Side-chain edits in a nanobody against an Enterococcus acetyltransferase

The target was [ribosomal protein bS18]-alanine N-acetyltransferase from Enterococcus, or possibly one domain of it. The binding site lay mainly on its strands and loops, where acidic side chains mixed with arginines and hydrophobic patches.

Target sequence: MNKLLNKEELPAKSEELLWQLAEASYQDGSPWTCEQFKQDLAAVDSHYLVLQPMEAFVSYRRVLDEAEIFNLAVLPEKKGQGLGKLLLQAVIQSCQSAGVERIFLEVRVRNFPAQALYLRMGFEIIGRRKNYYSHPQEDALIMEKKVRPASIK

Starting nanobody (VHH) sequence: EVQLLESGGGLVQPGGSLRLSCAASGFFFHWLLPSWVRQAPGKGPEWVSGISYYSGKKYYADSVKGRFTISRDNSKNTLYLQMNSLRAEDTAVYYCARLGQDDGRLYLDYRGQGTLVTVSS

Predicted complex (target, then binder):
């Protein structure tokens, strides 16, 4: 059974493990360097949800009534088992509880599996950014999920 | 490496206008709430205005509401602040900034070097 840990429950030097997971998960390698993970983990308002034993993670931030998902990574040998969906469900619930009304993300236009997952989770394409990614150069899709407030009468 | 470069500051008479610009490069994080923060001499930083990167929703401190207009051009990674009806109390170094939120409070994550705005006769 996978145990879901938040940032504060992670062991020392987790930035290396998260970076390695992202390197393995993304077709074009990790979007962030190991040092960038270290800096983001140290930030007061970054949020992480990690499936033990380091099989998948999601990183996000929220401010006011909006949130952005930065990374969603699943070990290649664990893909196709609903781990990405489980993580996204947890992020959506956390954001809803915090009063977030909109969740945003960006995804490579050729990353069809990720796009399909986001669409199933209620995200919609709201824009496209030309040549947003590098190595290789590629457009990004901008996706949005509207979230109902937790206190609806 | 993230770099933020403010420009457009200067000396202006009360009642005048200025338009500030901020160019951003080196994307490590998205600017979820790109913002302007100002710091007057001898005072702490004061949040002035923010704009949601994706939705374009605009936020203003009460002290500038109705006089300042924030905008952005995401294709150029540029943030703007149109300042009208300037007052002496608007004198400050203006920074473009990336903000975070902890326990309901906004805090300054990154800022540029700033651009000085002086409102004086």
């Amino acid at each position: 059974m996978n145990k879901l840990l938040n940032k504060e429950e992670l062991p020392a030097k987790s930035e290396e493990l998260l970076w390695q997971l992202a390197e393995a998960s993304y077709q074009d390698g990790s979007p962030w360097t190991c040092e960038q993970f270290k800096q983001d983990l140290a930030a007061v308002d970054s949020h992480y949800l990690v499936l033990q034993p380091m099989e998948a993670f999601v990183s996000y931030r929220r401010v006011l009534d909006e949130a952005e998902i930065f990374n969603l990574a699943v070990l290649p040998e664990k893909k196709g088992q609903g781990l990405g969906k489980l993580l996204l469900q947890a992020v959506i619930q956390s954001c809803q509880s915090a009063g977030v009304e909109r969740i945003f993300l960006e995804v490579r236009v050729r990353n069809f599996p990720a796009q399909a997952l986001y669409l199933r989770m209620g995200f919609e394409i709201i824009g496209r950014r030309k040549n947003y990614y590098s190595h290789p150069q590629e457009d990004a899709l901008i996706m949005e999920k509207k979230v109902r407030p937790a206190s609806i009468k | 490496e993230v770099q933020l470069l403010e420009s457009g500051g200067g000396l202006v008479q009360p009642g005048g206008s200025l338009r500030l610009s901020c160019a951003a490069s080196g994307f490590f994080f998205h600017w979820l709430l790109p913002s302007w923060v100002r710091q007057a001499p001898g005072k702490g930083p004061e949040w002035v205005s923010g704009i949601s990167y994706y939705s374009g929703k605009k936020y203003y401190a009460d002290s500038v509401k109705g006089r300042f207009t924030i905008s952005r051009d995401n294709s150029k990674n540029t943030l703007y602040l149109q300042m009208n009806s300037l007052r002496a109390e608007d004198t400050a170094v203006y920074y473009c900034a990336r903000l975070g939120q902890d326990d309901g409070r906004l805090y300054l994550d990154y800022r540029g070097q700033g651009t000085l705005v002086t409102v004086s006769s």

Residues were numbered sequentially along each chain, not by an antibody scheme. The binder's CDR1 and CDR2 loops met the target around Glu66, Glu68 and Glu106, while CDR3 reached target Val44, Asp45 and Leu64. All structures and outcomes came from computation, and none was measured in the laboratory.

1. The first design applied F28Y+H30W to CDR1. Binder Phe28 had rested against target Trp32 and Gln36, and His30 had hydrogen-bonded to target Glu68, Glu106 and Tyr132. The design ranked worse than the start, which remained the running best. Tyrosine kept the same partners, but tryptophan found no stable contact, suggesting that the larger ring fitted this polar spot poorly.

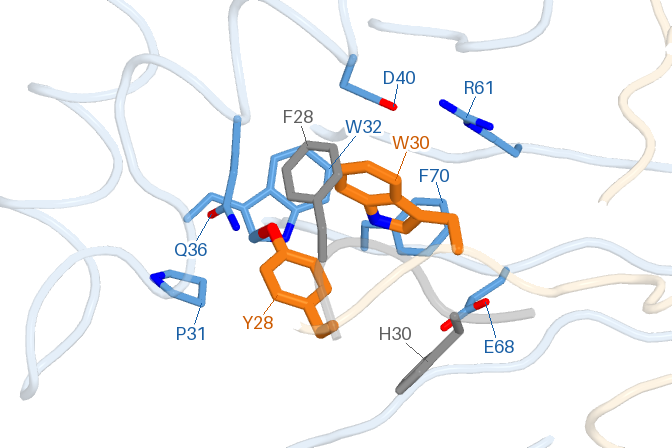
F28Y+H30W is shown near target Trp32, Gln36 and Glu68, with old side chains gray, new ones orange and target residues blue. These views use one predicted model apiece and draw its polar contacts as dashes; the text counts only contacts that most of the models share.

2. In L32K+Y53W, the binder's Leu32 had lain against target Arg62, Val63, Glu66 and Ala67, and its Tyr53 had hydrogen-bonded to target Arg129. The pair ranked worse. Lysine formed a salt bridge with target Asp45 but approached the positive Arg61, while tryptophan touched Arg129 without the hydrogen bond. Either change could have been responsible.

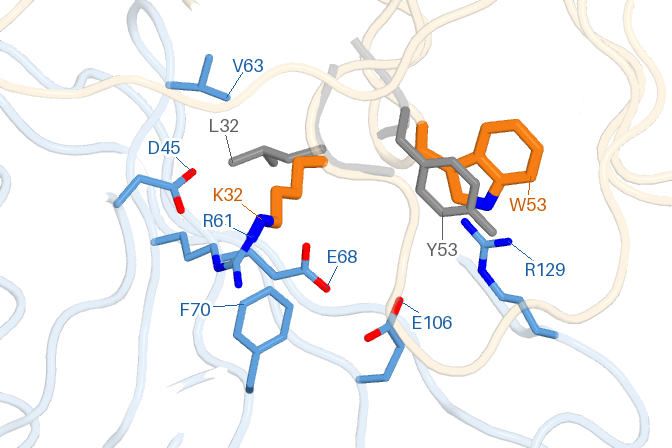
L32K+Y53W is shown with target Asp45, Arg61, Val63 and Arg129.

3. G100R+Q101L altered CDR3. Binder Gly100 had grazed target Asp45, while Gln101 had contacted target Val63 and hydrogen-bonded to the Leu64 backbone. This design ranked far worse. Its placement on the target was too uncertain for contacts to explain the result.

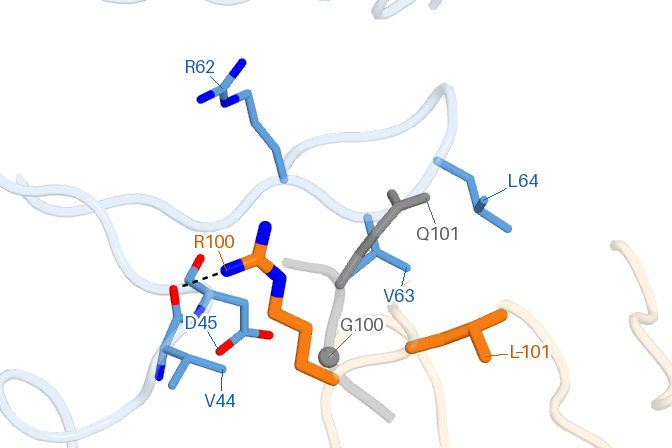
G100R+Q101L appears beside target Asp45, Val63 and Leu64.

4. P34M replaced a CDR1 proline that had no lasting contact with the target. It ranked better and became the running best. Methionine made no stable contact either, but binder Phe27 now met target Gln36, and binder Leu99 met target Val63. The benefit was probably indirect, perhaps through a freer backbone or altered packing beneath the loops.

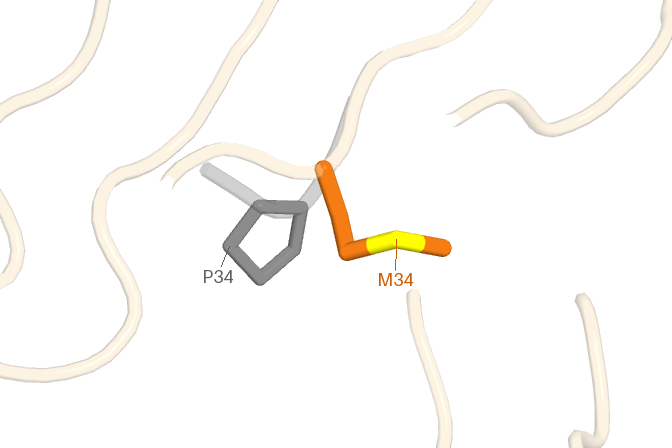
P34M is shown with no target residue near enough to draw.

5. F27L+L32D changed the binder's Phe27, which had touched target Gln36, and its Leu32, which had nestled among target Arg62, Val63, Glu66, Ala67 and Glu68. The result ranked worse. Leucine at 27 only brushed Gln36, and aspartate held no steady contact. A short, negative side chain was probably a poor match for a surface bearing two glutamates, although its effect was not isolated.

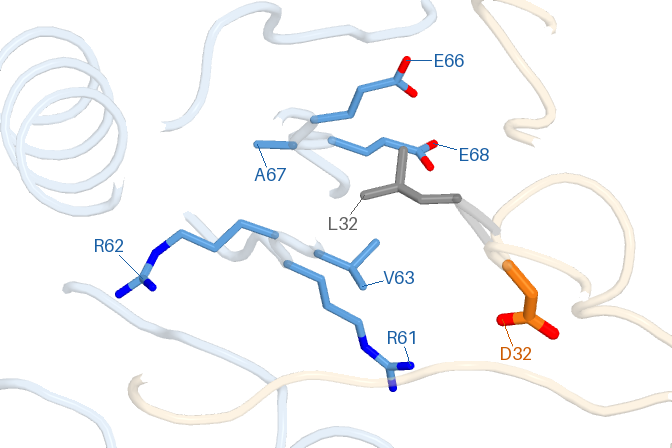
L32D is shown among target Val63, Glu66, Ala67 and Glu68.

6. Before Y59L+D102G, binder Tyr59 had leaned on target Leu64, and binder Asp102 on target Val44. The design ranked about the same and was not kept. Both replacements barely reached those partners, which suggested that the two contacts contributed little.

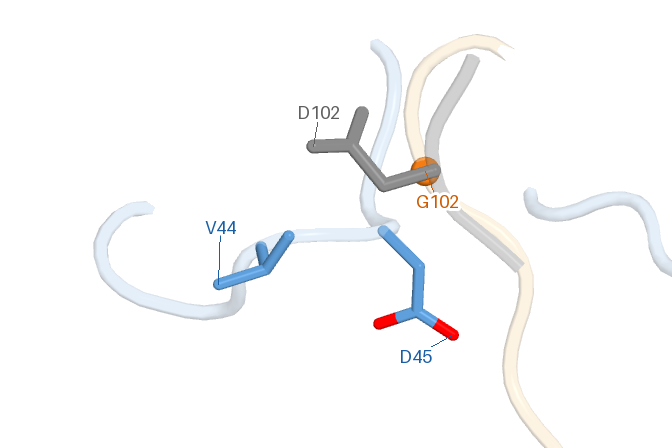
D102G appears next to target Val44 and Asp45.

7. Y53R+Y54R placed two arginines in CDR2. Binder Tyr53 had hydrogen-bonded to target Arg129, while Tyr54 had bonded to target Glu68 and Glu106 and lain against Phe104 and Ile142. The ranking hardly moved, and the running best stood. Both arginines formed salt bridges with Glu68, and Arg54 also paired with Glu106 and still touched Phe104. These gains may have offset the lost tyrosine contacts and the closeness of Arg54 to the target's positive Arg129.

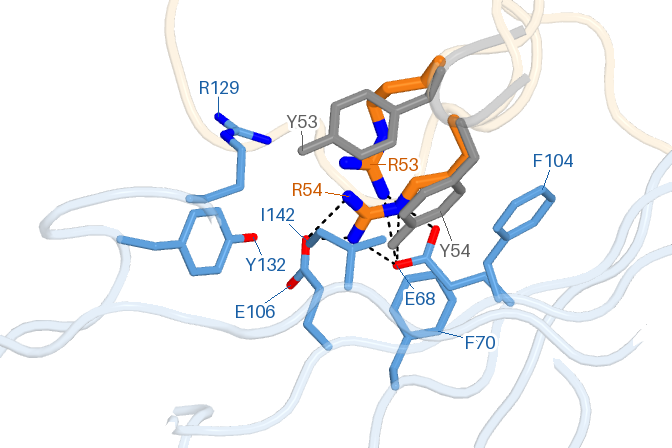
Y53R+Y54R is shown with target Glu68, Phe104, Glu106 and Arg129.

8. Y107N exchanged a CDR3 tyrosine that had covered target Val44 and Asp45 and hydrogen-bonded to the latter. This single edit ranked far worse. Asparagine only skimmed Val44. Although an amide can form hydrogen bonds, it apparently lacked the reach and surface of the tyrosine.

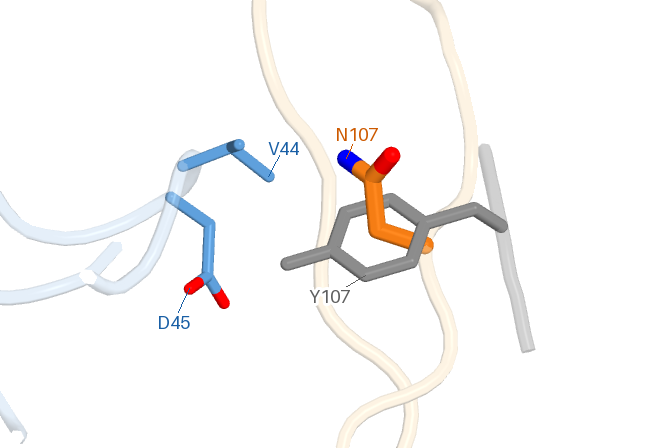
Y107N appears beside target Val44 and Asp45.

9. F29M+Y54L replaced binder Phe29, then against target Trp32, and binder Tyr54, which had spanned target Glu68, Phe104, Glu106 and Ile142. The combination ranked worse. Methionine kept Trp32 and added target Asp40, while leucine lost Ile142 and both hydrogen bonds to the glutamates. Those losses seemed the likelier cause.

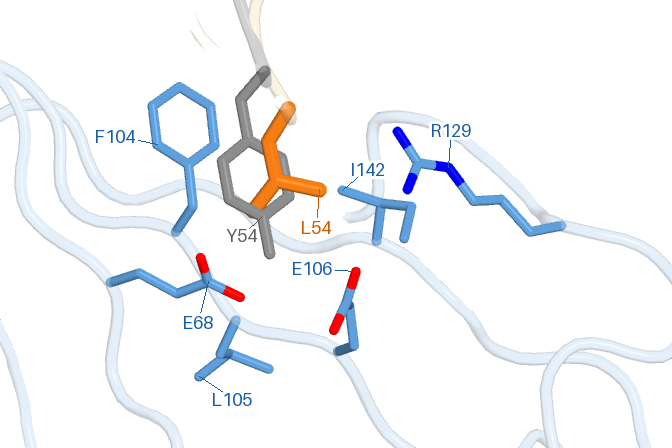
Y54L is shown among target Glu68, Phe104, Glu106 and Ile142.

10. In F27N+Y54A, the binder's Phe27 had contacted target Gln36, and its Tyr54 had bridged target Glu68 and Glu106. The design ranked far worse. Asparagine had no stable partner, and alanine reached only target Phe104. Binder Arg98 also lost its salt bridge to target Asp45, and Leu99 its contact with target Val63, so the disturbance appeared to extend into CDR3.

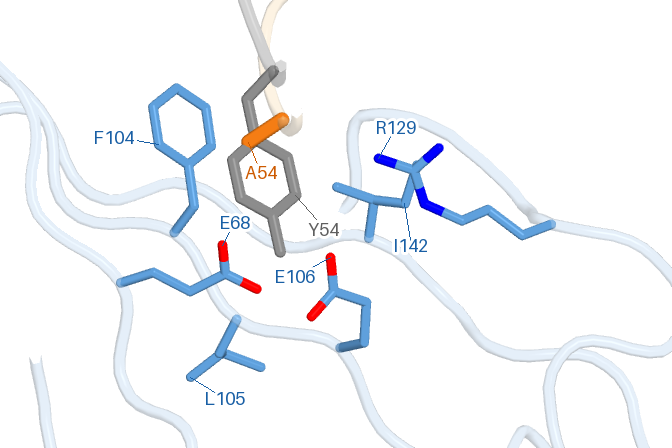
Y54A is shown with target Glu68, Phe104 and Glu106.

11. Q101L+Y107H changed two hydrogen-bonding CDR3 residues: Gln101 had engaged the backbone of target Leu64, and Tyr107 had engaged target Asp45. Together the edits ranked far worse. Leucine touched Leu64 and histidine touched target Val44, but both hydrogen bonds vanished, as did the salt bridge from binder Arg98 to Asp45. Packing alone probably could not replace these polar links.

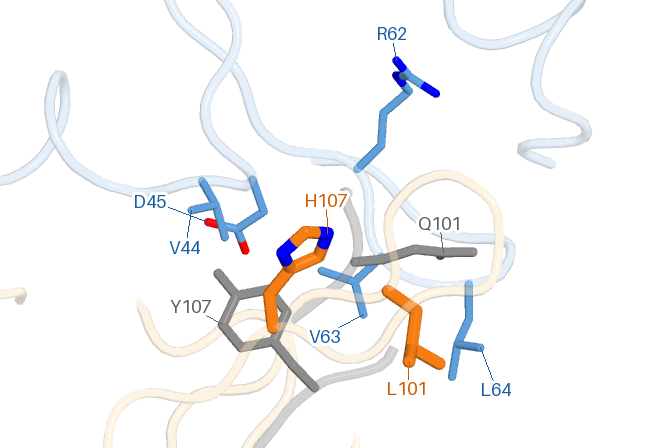
Q101L+Y107H appears with target Val44, Asp45, Val63 and Leu64.

12. F29S put serine in place of the CDR1 ring that had rested on target Trp32. It ranked about level with the running best and was set aside. Serine touched target Phe70 instead, and binder Leu32 gained target Arg61. The ring's contact with Trp32 therefore seemed replaceable.

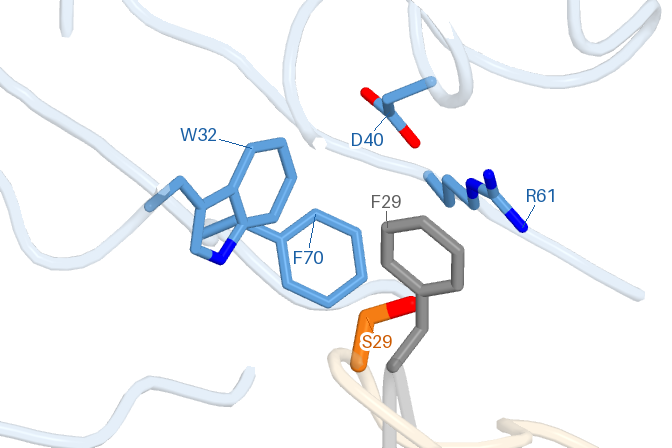
F29S is shown near target Trp32, Arg61 and Phe70.

13. Y54V+R98W edited binder Tyr54, the partner of target Glu68 and Glu106, and binder Arg98, which had paired with target Asp45 while lying near Arg61. The outcome was a far worse rank. Valine retained only target Phe104, tryptophan made no persistent contact, and binder Tyr53 lost its hydrogen bond to target Arg129. Losing polar interactions in two loops plausibly outweighed any relief from repulsion at Arg61.

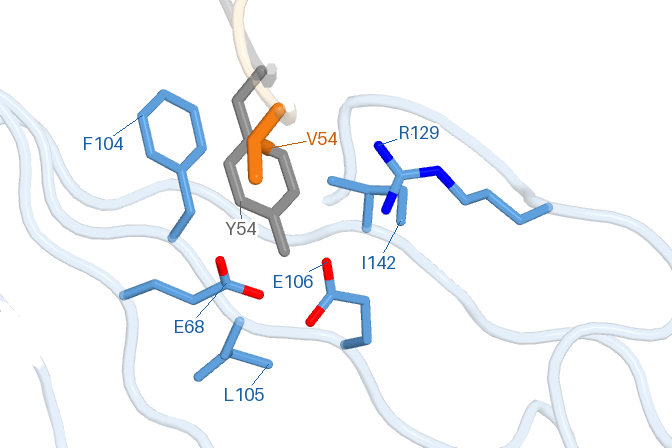
Y54V appears among target Glu68, Phe104, Glu106 and Arg129.

14. Y54K changed only the binder tyrosine that had contacted target Glu68, Phe104, Glu106 and Ile142. It ranked worse. Lysine formed salt bridges with both glutamates, but lost Ile142 and brought positive charge near target Arg129. Charge alone thus seemed insufficient. The arginine in design 7 may have imitated a ring better with its flat head, or been helped by the accompanying Y53R.

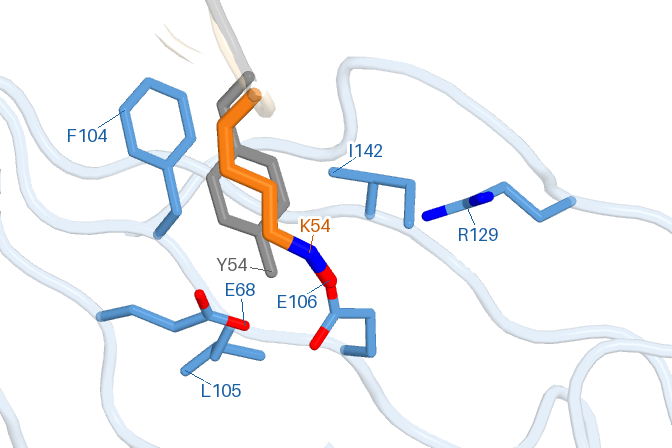
Y54K is shown with target Glu68, Glu106, Arg129 and Ile142.

15. Before F29Y+S55K, binder Phe29 had touched target Trp32, and binder Ser55 had hydrogen-bonded to target Glu66. The design ranked better, and both edits joined P34M in the running best. Tyrosine lay against target Arg61 and Phe70 and hydrogen-bonded to the arginine. Lysine met target Phe104 and formed a salt bridge with Glu144, though it also pressed against the target's positive Arg102. Either new polar link might have supplied the gain.

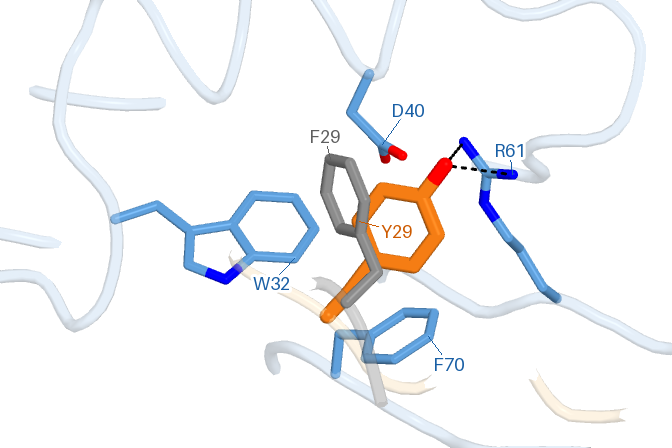
F29Y appears near target Trp32, Arg61 and Phe70.

16. S52L+K55S replaced binder Ser52, which had hydrogen-bonded to target Glu66, and reverted Lys55, which had paired with target Glu144 beside Arg102. This ranked better and became the running best. Leucine packed against Glu66, the restored serine bonded to it through both side chain and backbone, and binder Tyr53 added a backbone hydrogen bond. CDR2 seemed to enclose this glutamate more fully, and removing the charge near Arg102 may also have helped.

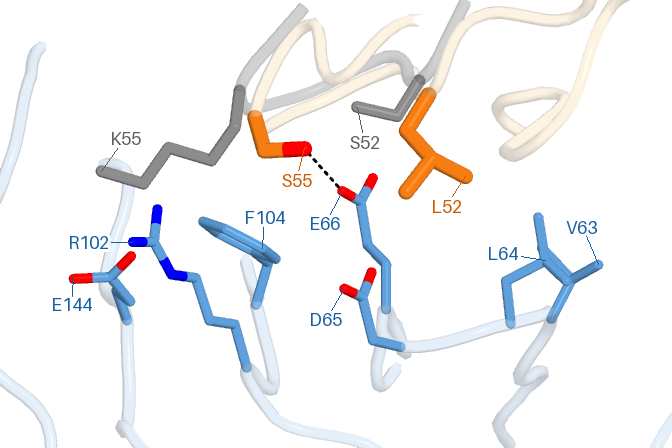
S52L+K55S is shown with target Glu66, Arg102 and Glu144.

17. F28Q+L32K returned to CDR1, where Phe28 had covered target Trp32, Gln36 and Gln39, and Leu32 had contacted target Arg61, Val63 and Glu66 through Glu68. The pair ranked far worse. Glutamine merely grazed target Tyr132. Lysine formed salt bridges with target Glu68 and Glu106, but binder His30 lost its hydrogen bonds to Glu68 and Tyr132. The new charge pairs apparently could not repay the lost packing and the disruption at His30.

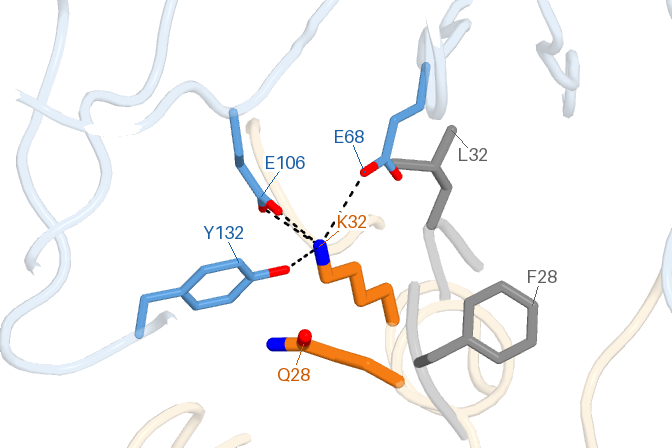
F28Q+L32K is shown near target Glu68, Glu106 and Tyr132, with the old binder overlaid on the new pose.

18. Q101I replaced the CDR3 glutamine that had touched target Val63 and hydrogen-bonded to the Leu64 backbone. The design ranked far worse. Isoleucine contacted both residues but could not make that bond, and binder Leu106 lost its hold on Leu64. This pointed to a need for the glutamine amide, consistent with both designs containing Q101L.

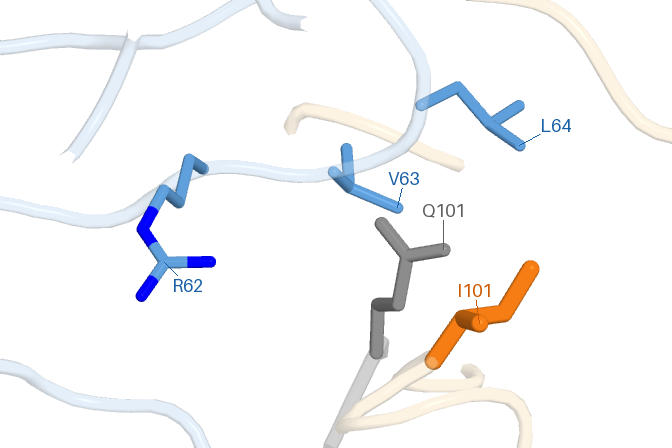
Q101I appears beside target Arg62, Val63 and Leu64.

Design 16 was the best overall. It differed from the start by F29Y+P34M+S52L, ranked far better than it, and had a confidently predicted interface.

Final sequence: EVQLLESGGGLVQPGGSLRLSCAASGFFYHWLLMSWVRQAPGKGPEWVSGILYYSGKKYYADSVKGRFTISRDNSKNTLYLQMNSLRAEDTAVYYCARLGQDDGRLYLDYRGQGTLVTVSS

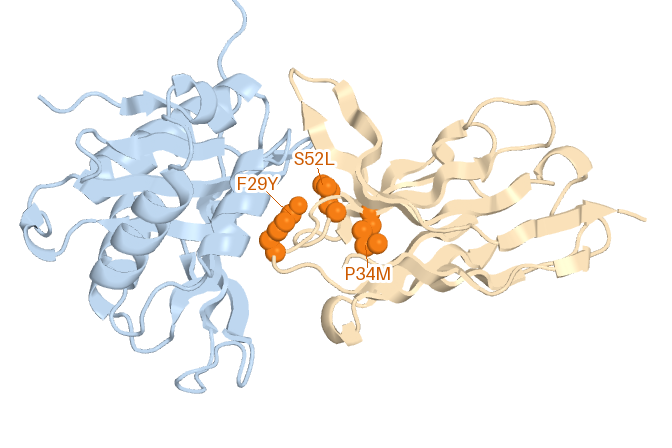
The whole final complex is shown with the target pale blue, the binder pale orange and the side chains changed by F29Y+P34M+S52L as orange spheres.

The predictions favored a binder whose side chains combined packing with hydrogen bonding. Single edits gave the clearest support to binder Tyr107 at target Val44 and Asp45, Gln101 at the target's Leu64 backbone, and Tyr54 at target Glu68 and Glu106. Methionine also ranked above proline at binder position 34, without a steady contact of its own. Paired edits suggested, less directly, that the binder should keep a hydrophobic Leu32 and a hydrogen-bonding His30, place Tyr29 against target Arg61, and surround target Glu66 with Leu52 and Ser55. Binder positions 29, 59 and 102 tolerated smaller side chains.

The predictions disfavored aliphatic residues at binder positions 54 and 101, shorter side chains at 107, and designs with either charge at 32. Despite the site's many acidic residues, an added salt bridge did not reliably improve the rank when it displaced existing packing or hydrogen bonds.